# Substitutions in an antibody Fv directed at a bacterial DUF1232 protein

The target is a bacterial DUF1232 domain-containing protein, possibly one domain of it.

Target sequence: MDSYKEYKEKSKIVEESFWGKLERVGSKITFAKDLKALFSYFRDPSIRWYRKTIIVAALIYFISPIDAIPDMAPLVGYLDDLGVITALLKYLGSEILPYYEK

Starting Fv, with each chain numbered sequentially: VH: EVQLVESGGGLVQPGGSLRLSCAASGFTVSNRDMSWVRQAPGKGLEWVATIDSDGDSTYYLDSVKGRFTISRDSSKNTLYLQMNSLRAEDTAVYYCAPAIGLLFDYWGQGTLVTVSS VL: DIQMTQSPSSLSASVGDRVTITCKASQNIYYRLAWYQQKPGKAPKTLIYLASVLWTGVPSRFSGSGSGTDFTLTISSLQPEDFATYFCLQGLLIHYTFGQGTKVEIK

Predicted starting complex, target first:
């Protein structure tokens, strides 16, 4: 599927880049634990891939530098990262809670 | 099954000290942000302190900063609150409350601290 | 710090009534609002998380709504076990702050 192929490509970027990005900026953001929980949800193989697509999209925006995604640079400048992350947590509801535990 | 048992409360004079304990079972205290929340008699809830699961950073209500110390002992699966220089306004029931995501999901039954001459 | 203001401070209602409690934040907290129920002599219990998500085992007569600064807890048909004090909590900042509480009493 074209959608699944796109998901797999973006998933690889997230897997390779998430921790490096979080290490660089994580102490400066108040929602670092939320990002870790979303990443853990993304990494859980028992969750079907189509459930993860919106999480992967949000994690890509968190990971990507502005100059690496120039079509999205104006949009990234207007995004409220805390608002986007909170909306994802609300979308997942109680399903995300187990992923806050180490 | 998650269980939280607070202890160490009692009557103490102003300027005195107490150490509260919260013995936990059903989860590992080092894997969660752990908090103390208090409630003065007939009053609302007030957050007091949190110890972070990710590096043991501590956070305090401004009025207790410098007087209270939150800590944990992972080998005993126990959270502590050392309270020094106690004041009458510290009189409250103190709850142990793990935090997860955006809320306190479990609460102990509390331990009463009364600061009175 | 984020101030949380609840309204009303208390209310009297009969079994079967629809009850509405509001909570206002001093700044945008998005959906990061929880509701707790507390009965005398007992620890609080979680009702609602992220403004509108029911906690496990909470009856469907409880609902939450709102975002940003204005939030509402609704009990669609009040039951005898619902006479309690209700608190909102902001979960945006680690300096957690509660509303002052709303006591729901028998009329």
């Amino acid at each position: 599927m074209d959608s699944y192929k796109e998901y797999k490509e973006k998933s690889k970027i997230v897997e390779e880049s998430f921790w490096g990005k979080l290490e660089r900026v994580g102490s400066k953001i108040t929602f670092a634990k939320d990002l870790k929980a979303l990443f853990s949800y993304f990494r859980d193989p028992s969750i079907r891939w189509y459930r993860k697509t919106i999480i992967v999209a949000a994690l890509i925006y968190f990971i990507s530098p502005i100059d690496a995604i120039p079509d999205m640079a104006p949009l990234v400048g207007y995004l409220d990262d805390l608002g986007v992350i909170t909306a994802l947590l609300k979308y997942l509801g109680s399903e995300i809670l187990p992923y806050y535990e180490k | 099954e998650v269980q939280l048992v607070e202890s160490g409360g009692g009557l103490v004079q102003p300027g005195g000290s107490l150490r509260l304990s919260c013995a936990a079972s059903g989860f590992t205290v080092s894997n969660r942000d752990m908090s103390w929340v208090r409630q003065a008699p007939g009053k609302g809830l007030e957050w007091v302190a949190t110890i972070d699961s990710d590096g043991d950073s501590t956070y305090y209500l401004d009025s207790v900063k410098g007087r209270f110390t939150i800590s944990r002992d992972s080998s005993k699966n126990t959270l502590y609150l050392q309270m020094n220089s106690l004041r009458a306004e510290d009189t409250a029931v103190y709850y142990c409350a793990p935090a997860i995501g955006l809320l306190f999901d479990y609460w102990g039954q509390g331990t009463l601290v009364t600061v009175s001459s | 710090d984020i101030q949380m203001t609840q309204s009303p401070s208390s209310l009297s209602a009969s079994v079967g009534d629809r009850v509405t409690i509001t909570c206002k934040a001093s700044q945008n907290i998005y959906y990061r609002l929880a509701w707790y129920q507390q009965k005398p002599g007992k620890a609080p219990k979680t009702l609602i998380y992220l403004a509108s998500v029911l906690w496990t085992g909470v009856p469907s007569r409880f609902s939450g709504s709102g975002s940003g600064t204005d939030f509402t807890l609704t009990i669609s048909s009040l039951q005898p076990e619902d006479f309690a004090t209700y608190f909102c909590l902001q979960g945006l900042l680690i300096h957690y702050t509660f509303g002052q509480g709303t006591k729901v009493e028998i009329k």

All structures and binding outcomes described here are computational predictions, and none comes from an assay.

## The target's C-terminus and the region around L82

The first variant is H:S53V + L:Y30F (H: and L: mark the binder's heavy and light chains; unprefixed residues are the target's). H:S53 forms a backbone hydrogen bond with K102, while L:Y30 hydrogen-bonds to D80 and lies against D80, L82, G83 and T86. Predicted binding is essentially unchanged, and the starting design remains the parent, the best design so far. The valine rests on K102 and the phenylalanine on F31, so nonpolar contacts may offset the lost hydrogen bonds.

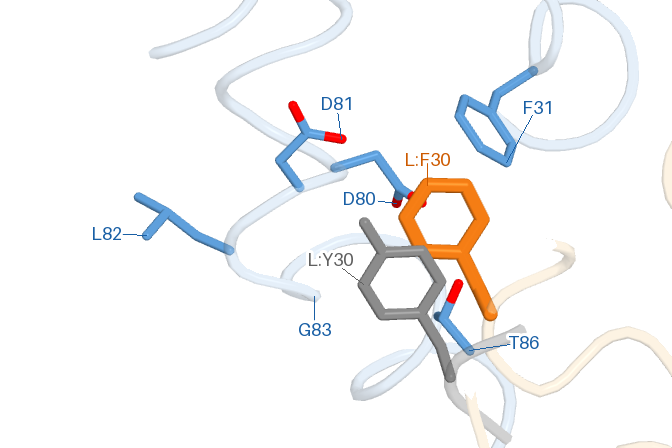
L:Y30F near F31, D80, L82 and T86, with the old side chain gray, the new one orange and target residues blue. In every panel, a dashed line is a polar contact in that particular model; the text counts only contacts that most of the models share.

H:I100E + L:Y30A alters the same tyrosine and a CDR-H3 isoleucine that contacts L97 and Y100. The pair is predicted to be highly detrimental. No reliable pose emerges; a charge beside nonpolar side chains and the loss of a ring could each contribute.

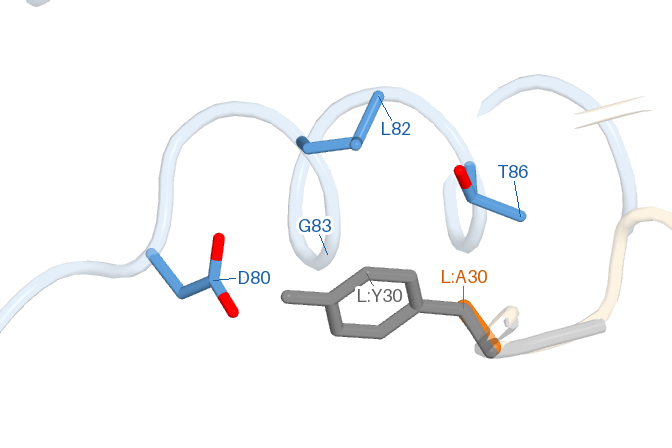
L:Y30A laid onto the parent's pose, beside D80, L82, G83 and T86.

In H:R32N + L:L92I, the arginine being replaced forms a salt bridge with E101, and the leucine touches L82. This variant is a much weaker predicted binder than the parent. Its placement is uncertain, although asparagine clearly cannot supply a charge to pair with E101.

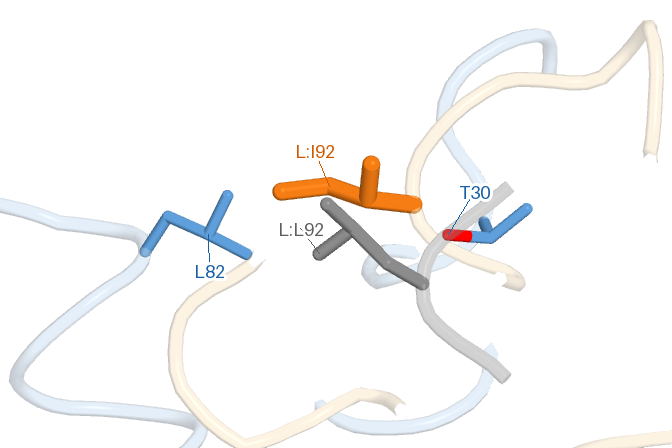
L:L92I with T30 and L82.

H:N31D + H:G101R changes an asparagine lying against K102 and a glycine that grazes Y100. It yields a far looser binder in the model. The complex is not confidently placed, but arginine may be too bulky for the glycine's position.

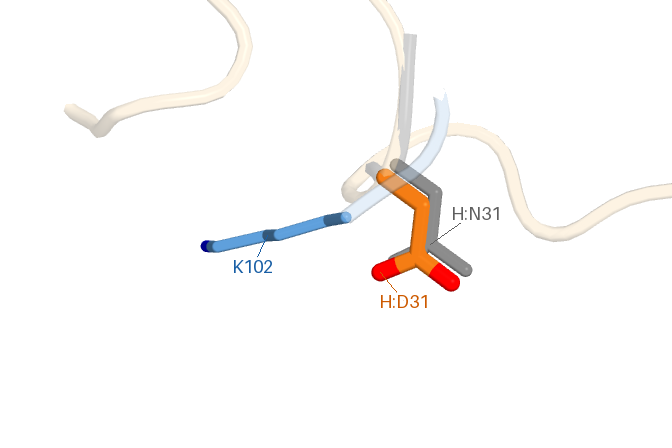
H:N31D with K102.

## The target's lysines and CDR-L1

H:D54E + H:I100G replaces an aspartate paired with K33 and K36, along with the isoleucine on L97 and Y100. The computed verdict is neutral, and the parent stays. Glutamate keeps the K36 salt bridge, while glycine only brushes Y100. New backbone hydrogen bonds, from L:L92 to T30 and L:I94 to K28, may compensate, so the isoleucine does not appear indispensable.

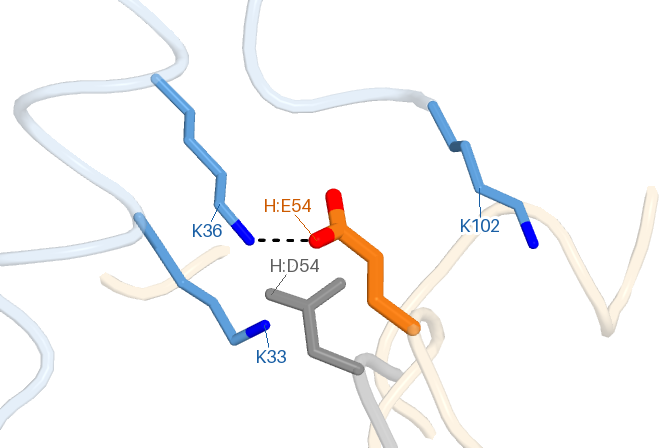
H:D54E with K33, K36 and K102.

H:D52G + L:S52T acts on a salt bridge to K33 and a hydrogen bond to K90, respectively. The predicted hold on the target loosens. No dependable pose is available, but threonine retains a hydroxyl, making removal of the acid the likelier cause.

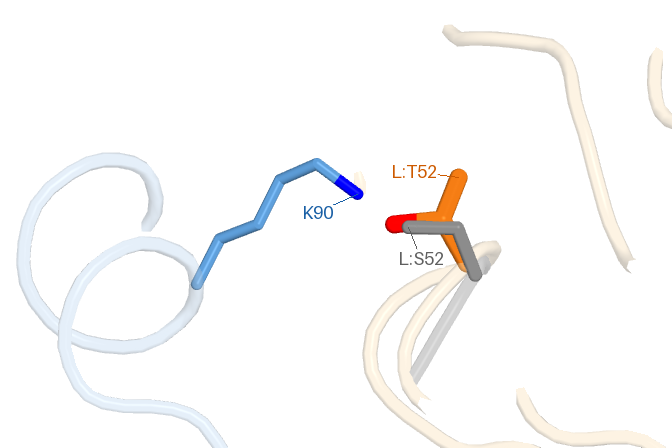
L:S52T laid onto the parent's pose, beside K90.

L:Y30E + L:Y31F changes adjacent CDR-L1 tyrosines, the first near D80 and L82, the second against T86 and K90. Predicted binding decreases. The pose is unresolved, though a glutamate could be repelled by D80 and would replace the ring poorly.

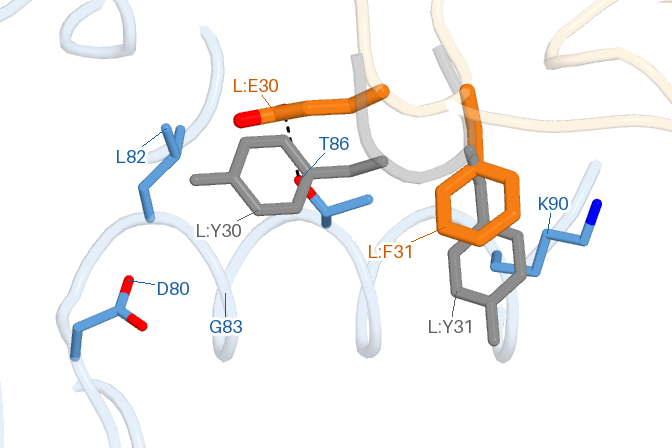
L:Y30E + L:Y31F with D80, L82, G83, T86 and K90.

H:S53Q + L:R32K replaces the serine at K102 and an arginine that pairs with D34 and hydrogen-bonds to T86. The pair is predicted to be beneficial and becomes the parent. Glutamine keeps the backbone bond to K102 and reaches the backbone of Y100. Lysine retains the D34 salt bridge, rests on T86 and hydrogen-bonds to T30. These added bonds may outweigh losses elsewhere, including the H:D54 bridge to K33, but neither substitution is tested alone.

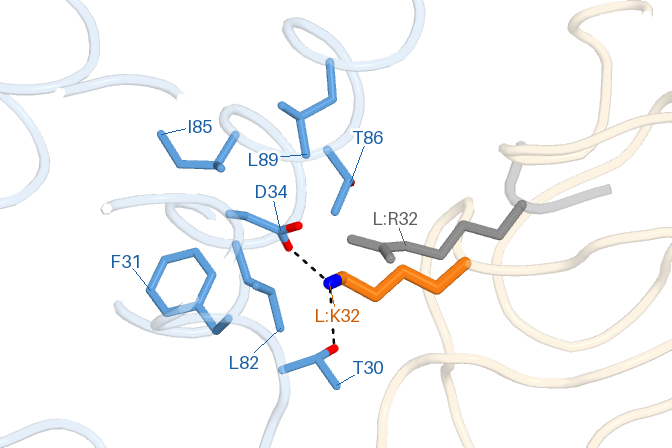
L:R32K among T30, F31, D34, T86 and L89.

## CDR-H3 and its neighbours along the target's helices

The next variant is H:Q53A + H:G101T + H:L102G + L:L92N. In the parent, H:Q53 bonds to Y100 and K102, H:G101 grazes Y100, H:L102 grazes T30 and D34, and L:L92 contacts I29 and hydrogen-bonds to T30. The result is a weaker predicted binder. Threonine gains hydrogen bonds to D34 and Y100, but alanine no longer reaches the Y100 backbone and asparagine leaves I29. The losses apparently outweigh the new bonds.

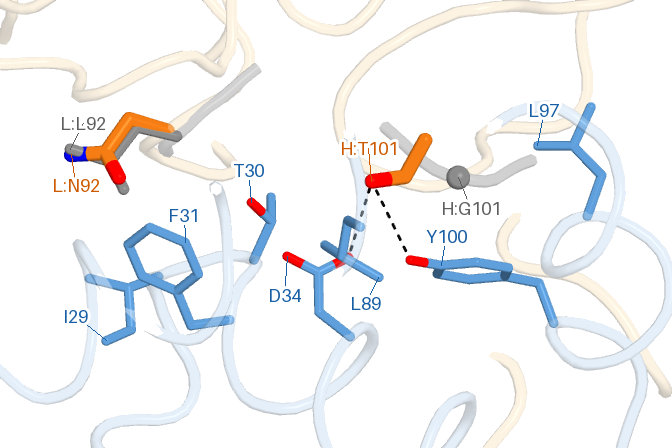
L:L92N and H:G101T with I29, T30, D34 and Y100.

H:R32W + H:D54G + H:G101T + L:W55Y affects salt bridges to E101 and K36, a slight contact with Y100, and packing on L97, in that order. It yields much looser modelled binding. No trustworthy pose remains; removing both charges together is a plausible cause.

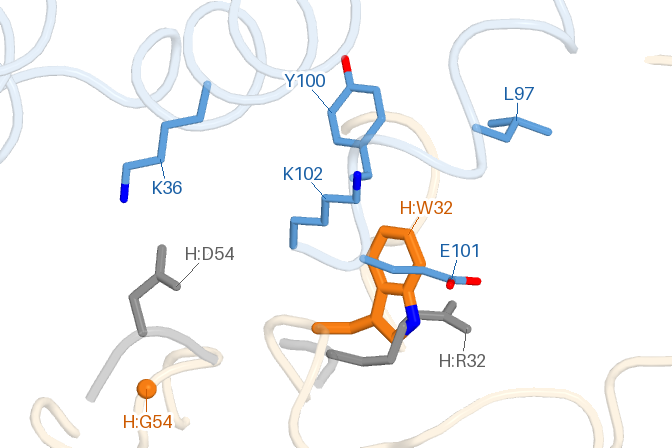
H:R32W and H:D54G with K36, Y100, E101 and K102.

H:S30T + H:R32H changes a serine with a backbone hydrogen bond to K102 and the arginine paired with E101. The computed verdict is a loss. Threonine preserves its bond, whereas the mostly uncharged histidine touches E101 without a salt bridge. The H:Q53 bond to Y100, the H:D54 bridge to K36 and the H:I100 contact with L97 also disappear, suggesting a disturbance beyond CDR-H1.

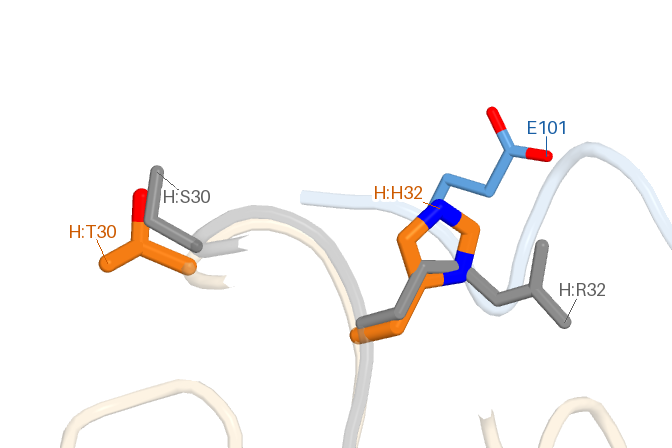
H:R32H + H:S30T with E101.

H:D54H + L:L50I replaces the acid facing K36 and a leucine lying on L89 and K90. The predicted hold becomes far looser. Without a credible pose, loss of the charge cannot be separated from a poor fit of the β-branched isoleucine.

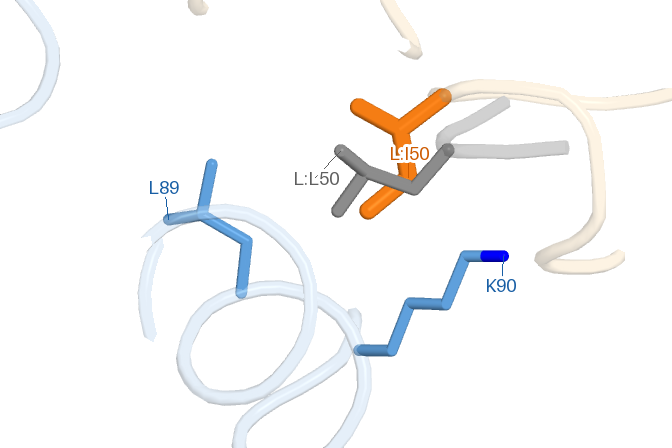
L:L50I with L89 and K90.

H:I100A + H:G101P changes the isoleucine on L97 and Y100 and the glycine at the edge of Y100. Predicted binding decreases. Alanine only skims T30, proline settles on K33 and Y100, and H:N31 loses a backbone bond to K102. Since an earlier variant tolerates glycine in place of H:I100, proline's constraint on the loop may matter more than the shortened side chain.

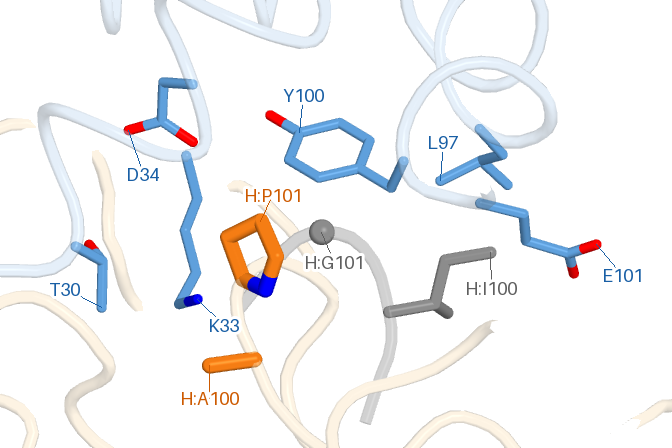
H:G101P + H:I100A with T30, K33, L97 and Y100.

## The light chain at the target's T30 and T86

L:Y31L + L:L93I replaces a tyrosine against T86, A87 and K90 and a leucine marginally touching K28 and T30. The pair is predicted to be neutral and is not carried forward. The new leucine still covers T86 and K90, while the isoleucine makes no lasting contact. A ring therefore seems unnecessary at L:31.

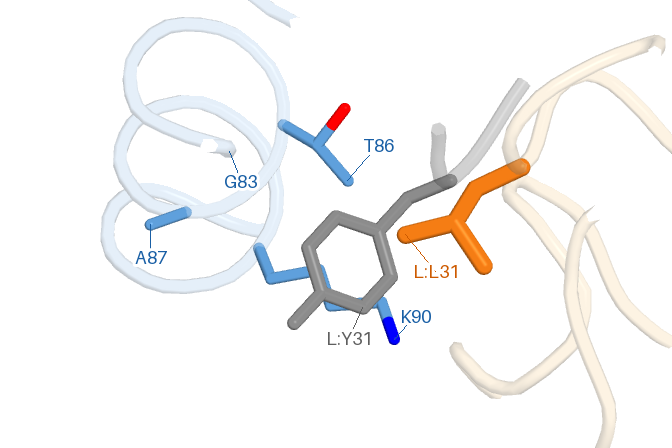
L:Y31L with G83, T86, A87 and K90.

In H:G55D + H:G101A + L:G91N + L:L92Y, H:G55 starts without steady target contact and H:G101 grazes Y100. Both light-chain residues bond to T30 through their backbones, and L:L92 also touches I29. This variant is a stronger predicted binder and becomes the parent. Alanine packs against Y100, the aspartate makes no steady contact, and the light-chain pair keeps its contacts. H:L102 gains K33 and L:I94 gains T30, although L:Y49 leaves S94 and L97 and H:I100 leaves Y100. Better packing is possible, but no single substitution can be credited.

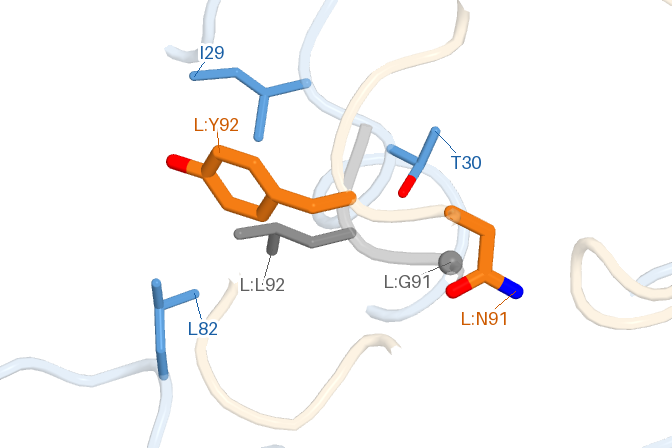
L:L92Y + L:G91N with I29, T30 and L82.

L:Y31G + L:Y96S removes a tyrosine resting on T86 and another with no persistent target contact. It yields tighter modelled binding and is adopted as the parent. Neither new residue steadily touches the target. H:N31, H:D33 and H:I100 gain packing on E101, K33 and Y100, respectively, while other contacts lapse, including the L:S52 bond to K90. Removing bulk may let the heavy chain settle better, but the contacts do not clearly explain the gain.

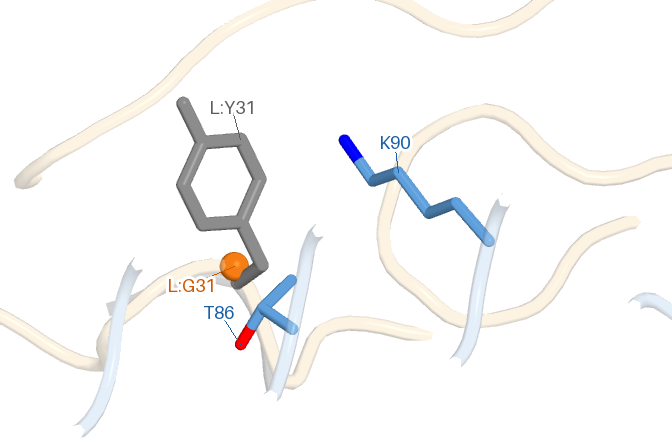
L:Y31G with T86 and K90.

H:D33Q + H:L102E + L:Y30N + L:Y92E changes the aspartate paired with K33, the leucine on T30, and tyrosines that both touch F31, with L:Y30 also on L82 and L:Y92 on I29. The computed verdict is a large loss. The pose shifts, glutamine scarcely reaches K33, and H:E102 sits near the like-charged D34. L:N30 keeps only F31, and L:E92 only T30. Charge repulsion, the lost salt bridge and reduced nonpolar packing probably all contribute.

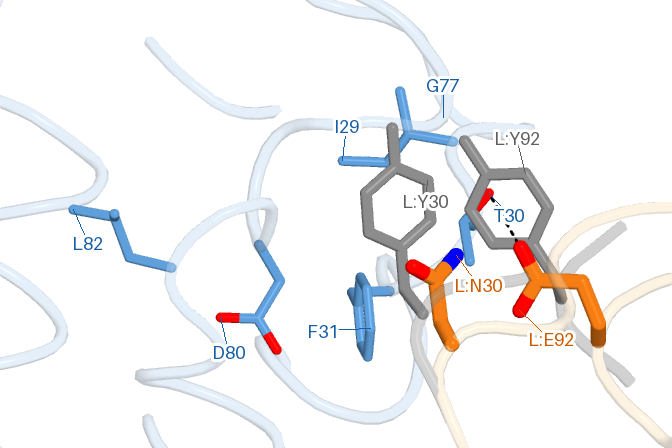
L:Y30N + L:Y92E with I29, T30, F31, D80 and L82.

## The resulting interface

The best design carries H:S53Q + H:G55D + H:G101A + L:Y31G + L:R32K + L:G91N + L:L92Y + L:Y96S. Its predicted binding is far better than that of the start, and its interface is modelled with confidence.

Final Fv: VH: EVQLVESGGGLVQPGGSLRLSCAASGFTVSNRDMSWVRQAPGKGLEWVATIDQDDDSTYYLDSVKGRFTISRDSSKNTLYLQMNSLRAEDTAVYYCAPAIALLFDYWGQGTLVTVSS VL: DIQMTQSPSSLSASVGDRVTITCKASQNIYGKLAWYQQKPGKAPKTLIYLASVLWTGVPSRFSGSGSGTDFTLTISSLQPEDFATYFCLQNYLIHSTFGQGTKVEIK

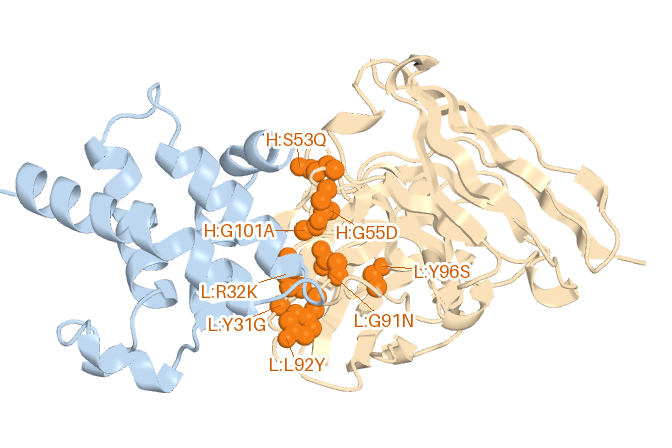
The final complex, with the target pale blue, the binder pale orange and side chains that differ from the start as orange spheres.

The predictions favor acids at H:33, H:52 and H:54 facing K33 and K36, and lysine at L:32 between D34 and T30. Glutamine suits H:53, where it reaches the Y100 backbone, while the CDR-H1 backbone holds K102. Every variant replacing H:R32 fares worse, although in the final model it contacts E101 without a salt bridge.

The nonpolar surfaces favor a ring at L:30 over F31 and L82, tyrosine or leucine at L:92 against I29, and hydrophobic residues at L:50, L:55 and H:100 along L89, K90, L97 and Y100. The CDR-L3 backbone secures K28 and T30. Small residues suit H:101, and L:31 and L:96 need no ring.

The predictions argue against removing the acids that face the lysines, placing acids near D34, D80 or the nonpolar patches, and putting arginine or proline at H:101. Because every variant combines substitutions, these preferences remain inferences about individual positions.